# Mutating a minibinder against RibD

The target was the *Streptomyces* riboflavin biosynthesis protein RibD: MGYIASGISMSLDGFVTGPGPTRERPLGARGGALRRWLDEPMATGDRVLLAGMRARTGAVVMGRNGYAPYEGGTAGPLGPTPCVVLTHTPPKPDEVGAPEVFTFVTGGIGEALERAGELAGGKDVVLHGASPVQQALRAGLVDELCVSLTPVILGSGTRLFDNLEGVHVQLERLQVVMSPGVTHLRFLVSR

The starting design was a 63-residue minibinder: DNIIVFEDFDDPDEYIEALKQFLKNIRPYSGLDDDELYELAKDIYNKYIKKPKDFFDFFFDFF

The site had three parts. The binder's N-terminal loop ran along a target strand, Arg173 to Met178. Its first two helices lay against a target helix, Thr44 to Arg56. Its phenylalanine-rich third helix and tail reached a largely hydrophobic region around target Trp37, Leu38, Val60 and Leu78.

All structures and binding changes here came from a model's predictions, not from measurements. Each step mutated the baseline, the best binder so far.

## Step 1: Asn25→Thr/Pro28→Gly/Phe56→Tyr

Asn25, in helix 1, grazed target Tyr3 and Leu174. Loop residue Pro28 rested on target Asp124, and Phe56, in helix 3, on target Met42 and Leu50. Predicted affinity went up, making this variant the baseline.

Thr25 met target Leu174 and hydrogen-bonded to target Arg186, while Gly28 and Tyr56 made little contact. Threonine's hydroxyl and methyl may have suited that mixed polar and nonpolar patch, though it was not tested alone.

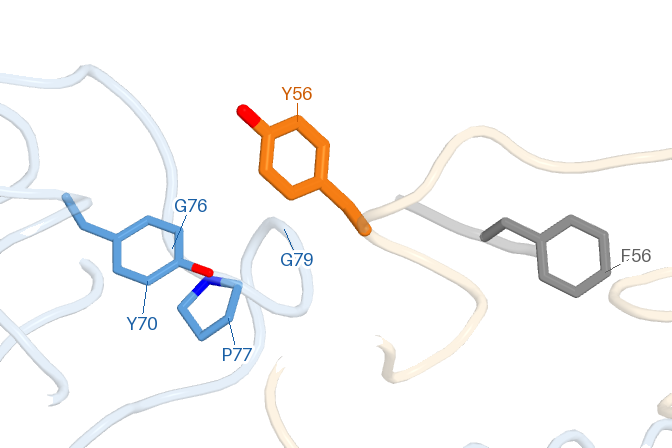
Phe56→Tyr near target Tyr70 and Pro77 (blue), with the old side chain (gray) overlaid on the pose of the new one (orange). Each close-up shows one of several predicted models, with close polar atoms joined by dashes; the text counts only contacts that most of the models share.

## Step 2: Leu19→Arg/Phe59→Ala

Leu19, in helix 1, touched target Val48, and Phe59, in helix 3, covered target Leu50, Arg54 and Leu78. Predicted engagement faded sharply, and the baseline stayed.

The variant could not be placed reliably. Forcing a charge against nonpolar target Val48 was a plausible cause, but the alanine's effect could not be separated.

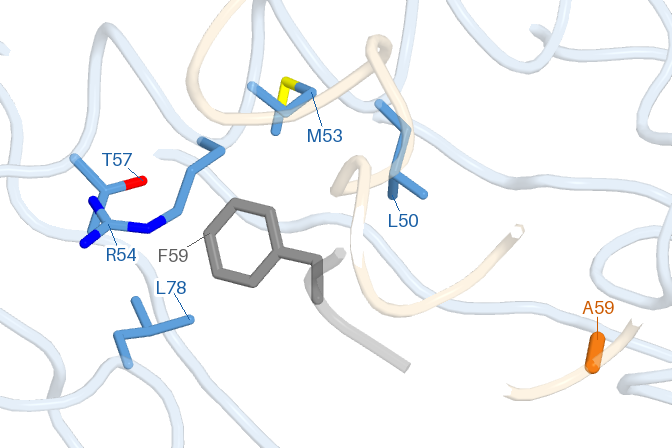
Phe59→Ala, laid onto the earlier pose, near target Leu50, Arg54 and Leu78.

## Step 3: Phe9→Trp/Ile49→Gln

Loop residue Phe9 lay against target Thr44 and made a backbone hydrogen bond to it. Ile49, in helix 2, touched target Ala51. The pair impaired predicted binding and was dropped.

Both replacements only skimmed the target. Tryptophan may have been too bulky, or glutamine too polar for alanine's methyl group.

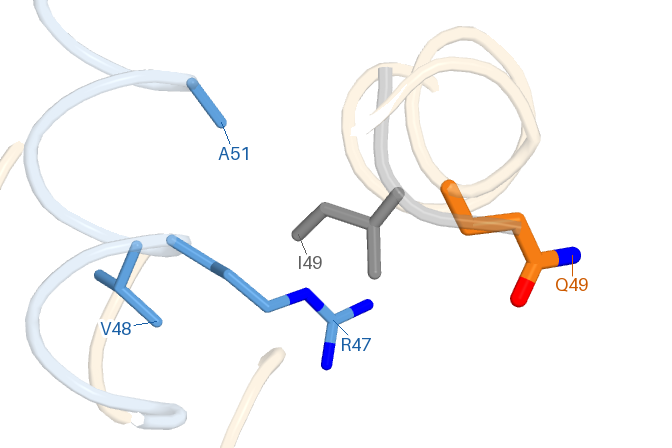
Ile49→Gln beside target Arg47, Val48 and Ala51.

## Step 4: Tyr29→Asn/Phe60→Leu

Loop residue Tyr29 hydrogen-bonded to target Ala55's backbone and leaned on target Arg56. Phe60, in helix 3, touched target Leu38 and Arg35. The variant was expected to bind about as tightly as the baseline and was not kept.

Asn29 lost contact, but Leu60 retained a backbone hydrogen bond to target Arg35. Neither ring appeared essential.

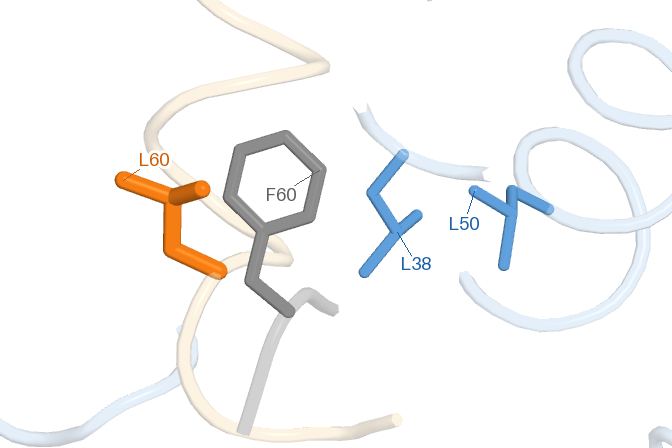
Phe60→Leu near target Leu38 and Leu50.

## Step 5: Val5→Phe/Tyr48→Arg/Phe63→Ser

Val5 touched target Met178, and Tyr48, in helix 2, covered target Ala51, Arg54 and Ala55. Terminal Phe63 nestled among target Gly7, Ile8, Trp37 and Leu50. As modelled, the variant bound far more weakly and was discarded.

No dependable pose emerged to explain this. Repulsion between binder Arg48 and target Arg54 was one possibility, and crowding by binder Phe5 another.

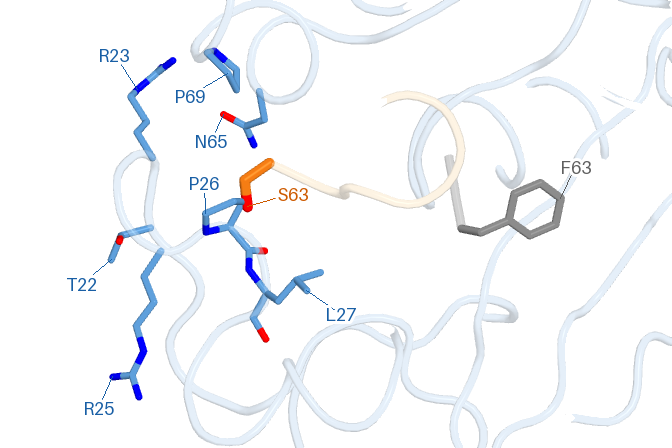
Phe63→Ser, laid onto the earlier pose, near target Pro26, Leu27 and Asn65.

## Step 6: Glu7→Thr/Arg27→Gln/Phe63→Thr

In the loops, Glu7 grazed target Thr44, Arg27 touched target Tyr3, and Phe63 occupied its hydrophobic niche. Predicted affinity stayed about the same, so the baseline stood.

Thr7 and Gln27 behaved like their predecessors. Thr63 left the niche, but binder Asp57 gained a salt bridge to target Arg35, perhaps compensating.

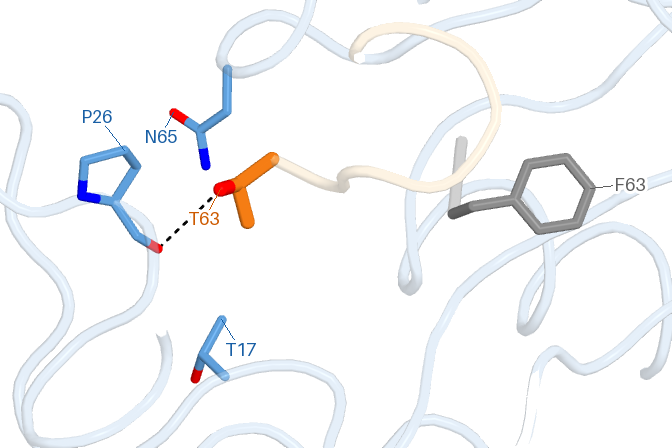
Phe63→Thr near target Thr17, Pro26 and Asn65, with the old binder overlaid on the new pose.

## Step 7: Ile4→Val/Phe6→Tyr

In the N-terminal loop, Ile4 touched target Gln175 and paired its backbone with target Val176 and Met178. Phe6 lay on target Gly45 and Val177. Predicted engagement intensified, and both mutations were carried forward.

Val4 and Tyr6 preserved those contacts, as similar side chains often do, leaving the gain unexplained.

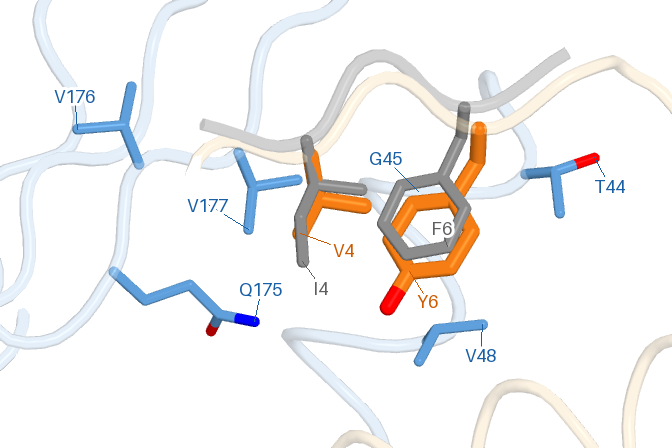
Ile4→Val/Phe6→Tyr beside target Gly45, Gln175, Val176 and Val177.

## Step 8: Ile26→Val/Phe62→Ile

Loop residue Ile26 touched target Arg56, and Phe62, in helix 3, target His128. The mutations had little effect on predicted binding and were set aside.

Val26 held its contact, while Ile62 added target Val60, Pro77 and Leu78. Smaller hydrophobic side chains apparently sufficed.

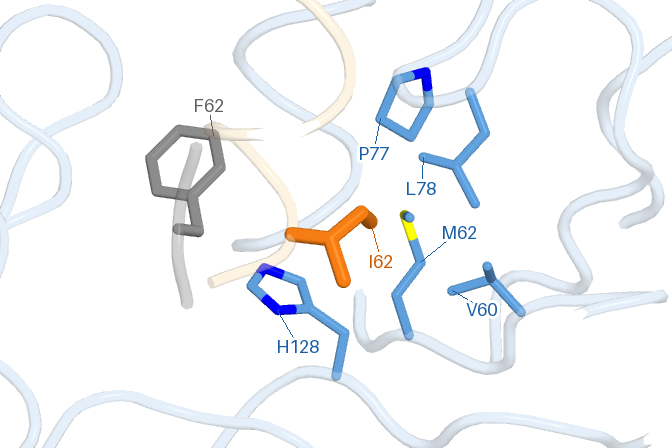
Phe62→Ile near target Val60, Pro77 and His128, with the old binder overlaid on the new pose.

## Step 9: Asp57→Lys/Asp61→Glu

In helix 3, Asp57 had no lasting contact, and Asp61's backbone hydrogen-bonded to target Arg35. The variant was expected to bind about as tightly as the baseline, which remained.

Lys57 stayed free, and the longer Glu61 formed a salt bridge with target Arg35. Binder Phe63 lost hydrophobic packing, possibly cancelling any benefit.

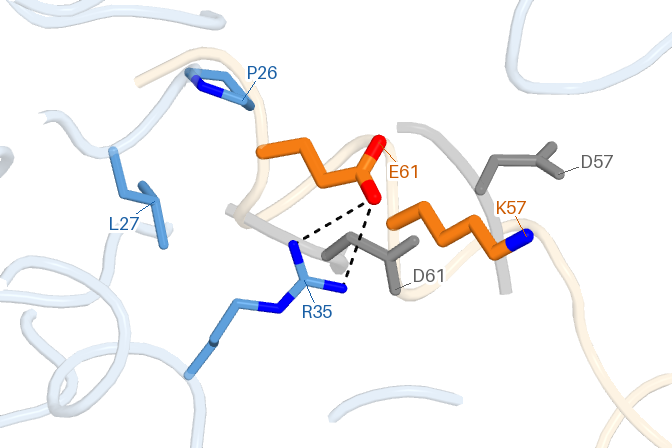
Asp57→Lys/Asp61→Glu with target Pro26, Leu27 and Arg35, the old binder overlaid on the new pose.

## Step 10: Phe59→Leu/Phe63→Tyr

Phe59 touched target Leu78, and Phe63 target Gly7, Ile8 and Trp37. As modelled, the variant bound about as strongly as before and was not adopted.

Leu59 shifted to target Leu50, and Tyr63 stayed in the niche, suggesting an even exchange of nonpolar packing.

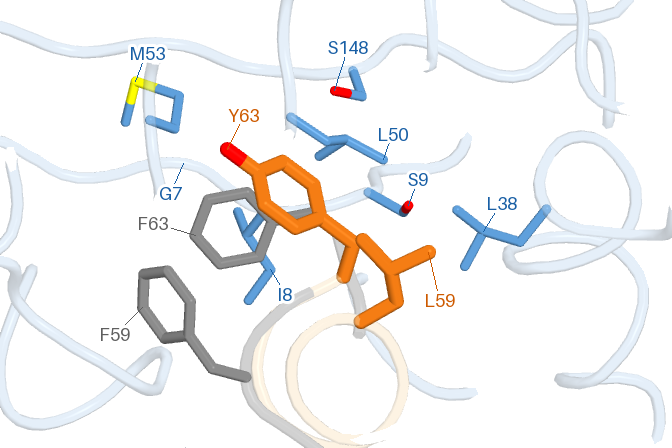
Phe59→Leu/Phe63→Tyr near target Gly7, Ile8 and Leu50.

## Step 11: Ile26→Tyr/Phe59→Met

Ile26 rested on target Arg56, and Phe59 on target Leu78. Predicted affinity went down, and neither mutation was kept.

Tyr26 additionally reached target Arg186, and Met59 moved to target Arg54, but binder Tyr29 lost its hydrogen bond to target Ala55. The larger ring may have displaced its loop.

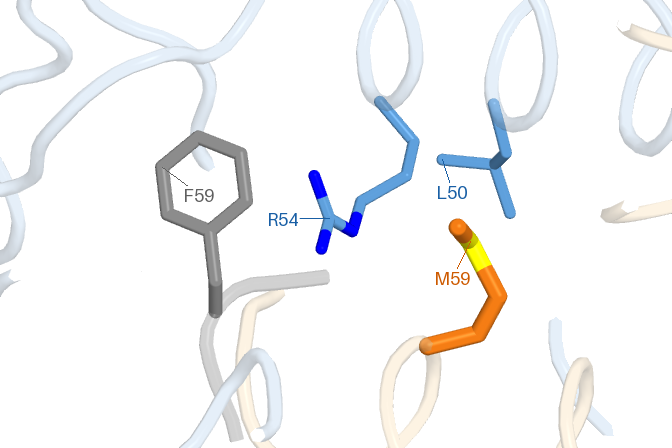
Phe59→Met near target Leu50 and Arg54, with the old binder overlaid on the new pose.

## Step 12: Ile44→Thr/Phe55→Leu

Ile44, in helix 2, touched target Ala51 and Ala55, while Phe55, in helix 3, had no stable partner. Predicted engagement intensified, and this became the baseline.

Binder Thr44 kept both alanine contacts, and Leu55 settled onto target Leu50 and Ala51. Leucine may have fitted that surface better than a rigid ring, although a new salt bridge between binder Arg27 and target Asp143 could also have helped.

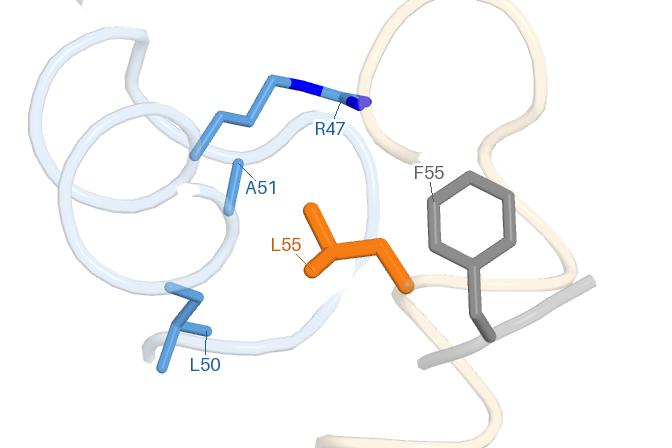
Phe55→Leu beside target Arg47, Leu50 and Ala51.

## Step 13: Ala18→Leu/Leu19→Met/Phe22→Tyr

All three helix 1 residues faced target Val48, Ala18 only lightly. Phe22 also touched target Leu49, Gly52 and Arg186. The mutations impaired predicted binding and were dropped.

Local contacts survived, but binder Val4 lost its backbone pairing with the target strand. Added bulk may have nudged the binder out of alignment.

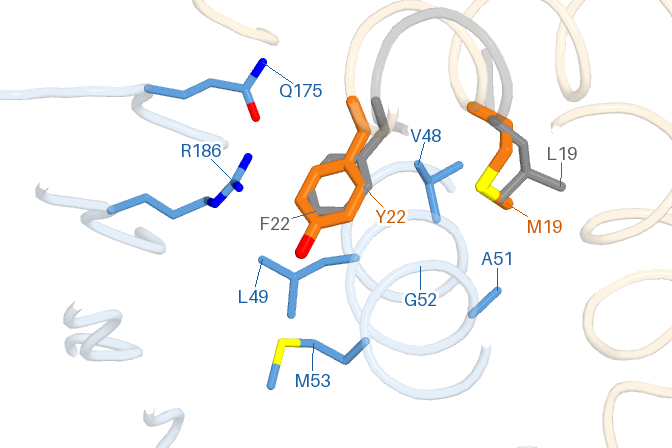
Leu19→Met/Phe22→Tyr near target Val48, Leu49, Gly52 and Arg186.

## Step 14: Phe59→Ala/Asp61→Leu

Phe59 now touched target Leu38, Met42 and Leu50. Asp61 hydrogen-bonded to target Tyr70 and rested on target Pro77. The variant was expected to bind far more tightly and became the baseline.

Ala59 still reached target Leu38 and Leu50. Leu61 lay against target Pro77, Leu78 and His128, with a backbone hydrogen bond to the histidine. Leucine probably suited this largely nonpolar patch better than a carboxylate, while alanine may have let the helix settle. Neither was isolated, but the result pointed toward Leu19→Arg as step 2's problem.

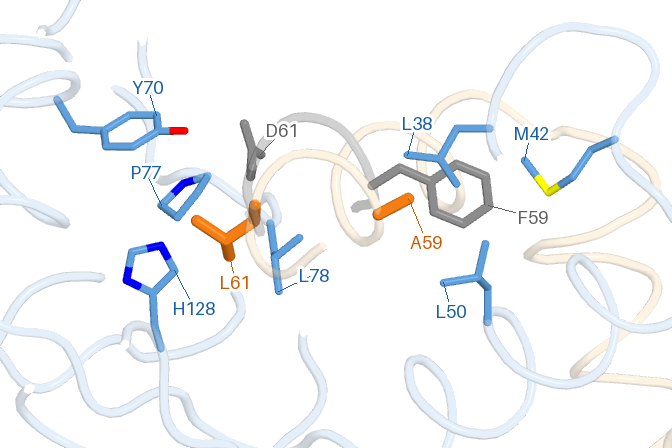
Phe59→Ala/Asp61→Leu among target Leu38, Leu50, Pro77, Leu78 and His128.

## Step 15: Phe60→Arg/Phe62→Ile

Phe60 touched target Arg35 and Leu38, and Phe62 target Val60 and Val126 through His128. As modelled, the variant bound about as strongly as before, so the baseline stayed.

Arg60 kept only the backbone hydrogen bond to target Arg35, which may have mattered more than the side chain. Ile62 remained on the hydrophobic patch.

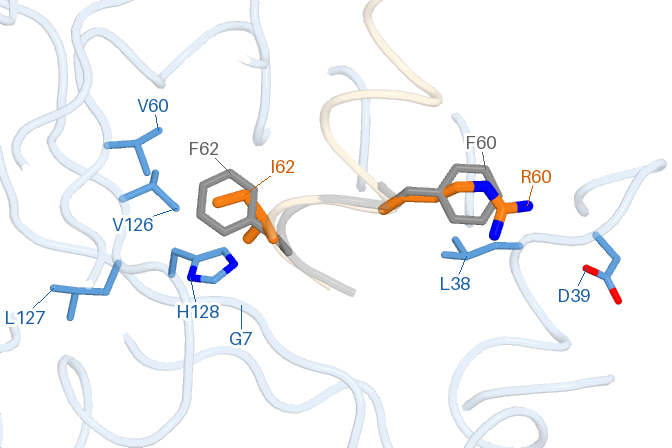
Phe60→Arg/Phe62→Ile near target Leu38, Val60, Val126 and His128.

## Step 16: Phe22→Leu/Tyr56→Lys

Phe22 spanned target Val48, Leu49, Gly52, Gln175 and Arg186. Tyr56 hydrogen-bonded to target Glu40 and touched target Met42. Predicted affinity went down, and the pair was rejected.

Leu22 reached only target Val48 and Leu49, while Lys56 traded packing for a salt bridge to target Glu40. Losing either ring could have been responsible.

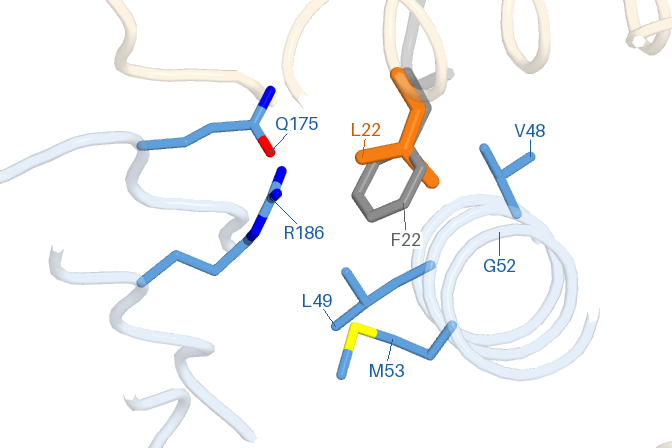
Phe22→Leu near target Val48, Leu49, Gln175 and Arg186.

## The resulting design

The best design came from step 14 and also carried the mutations of steps 1, 7 and 12. It was predicted to bind far better than the start.

Its sequence was: DNIVVYEDFDDPDEYIEALKQFLKTIRGYSGLDDDELYELAKDTYNKYIKKPKDLYDFAFLFF

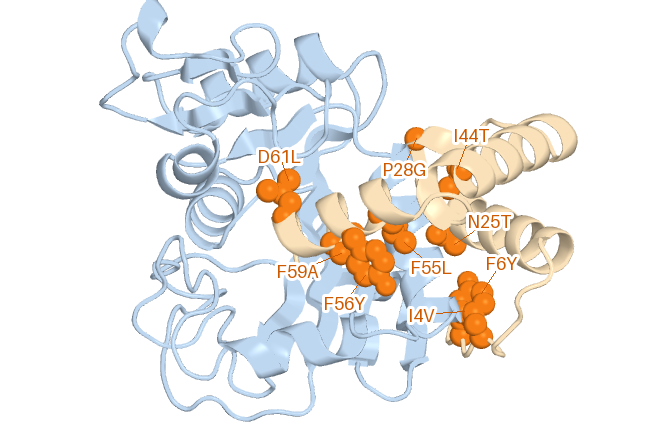
The final complex, with the target pale blue, the binder pale orange and the mutated side chains as orange spheres.

## What this target wanted

Along the target strand, the predictions favored backbone pairing through binder positions 2 and 4, with Val4 and Tyr6 as a preferred combination. Against the target helix, they favored hydrophobic residues at binder positions 19, 49 and 55, phenylalanine at 22 and tyrosine at 48. Nearby, binder Thr25 supplied a hydrogen bond to target Arg186.

In binder helix 3, the largest predicted gain paired a small Ala59 with a hydrophobic Leu61 facing target Pro77, Leu78 and His128. Binder position 62 accepted phenylalanine or isoleucine, and positions 60 and 63 tolerated some polar replacements.

The predictions disfavored variants with arginine at binder position 19 or 48, glutamine at 49, leucine at 22, or extra bulk around 18–26. Because every step combined mutations, these preferences remained inferences about individual positions.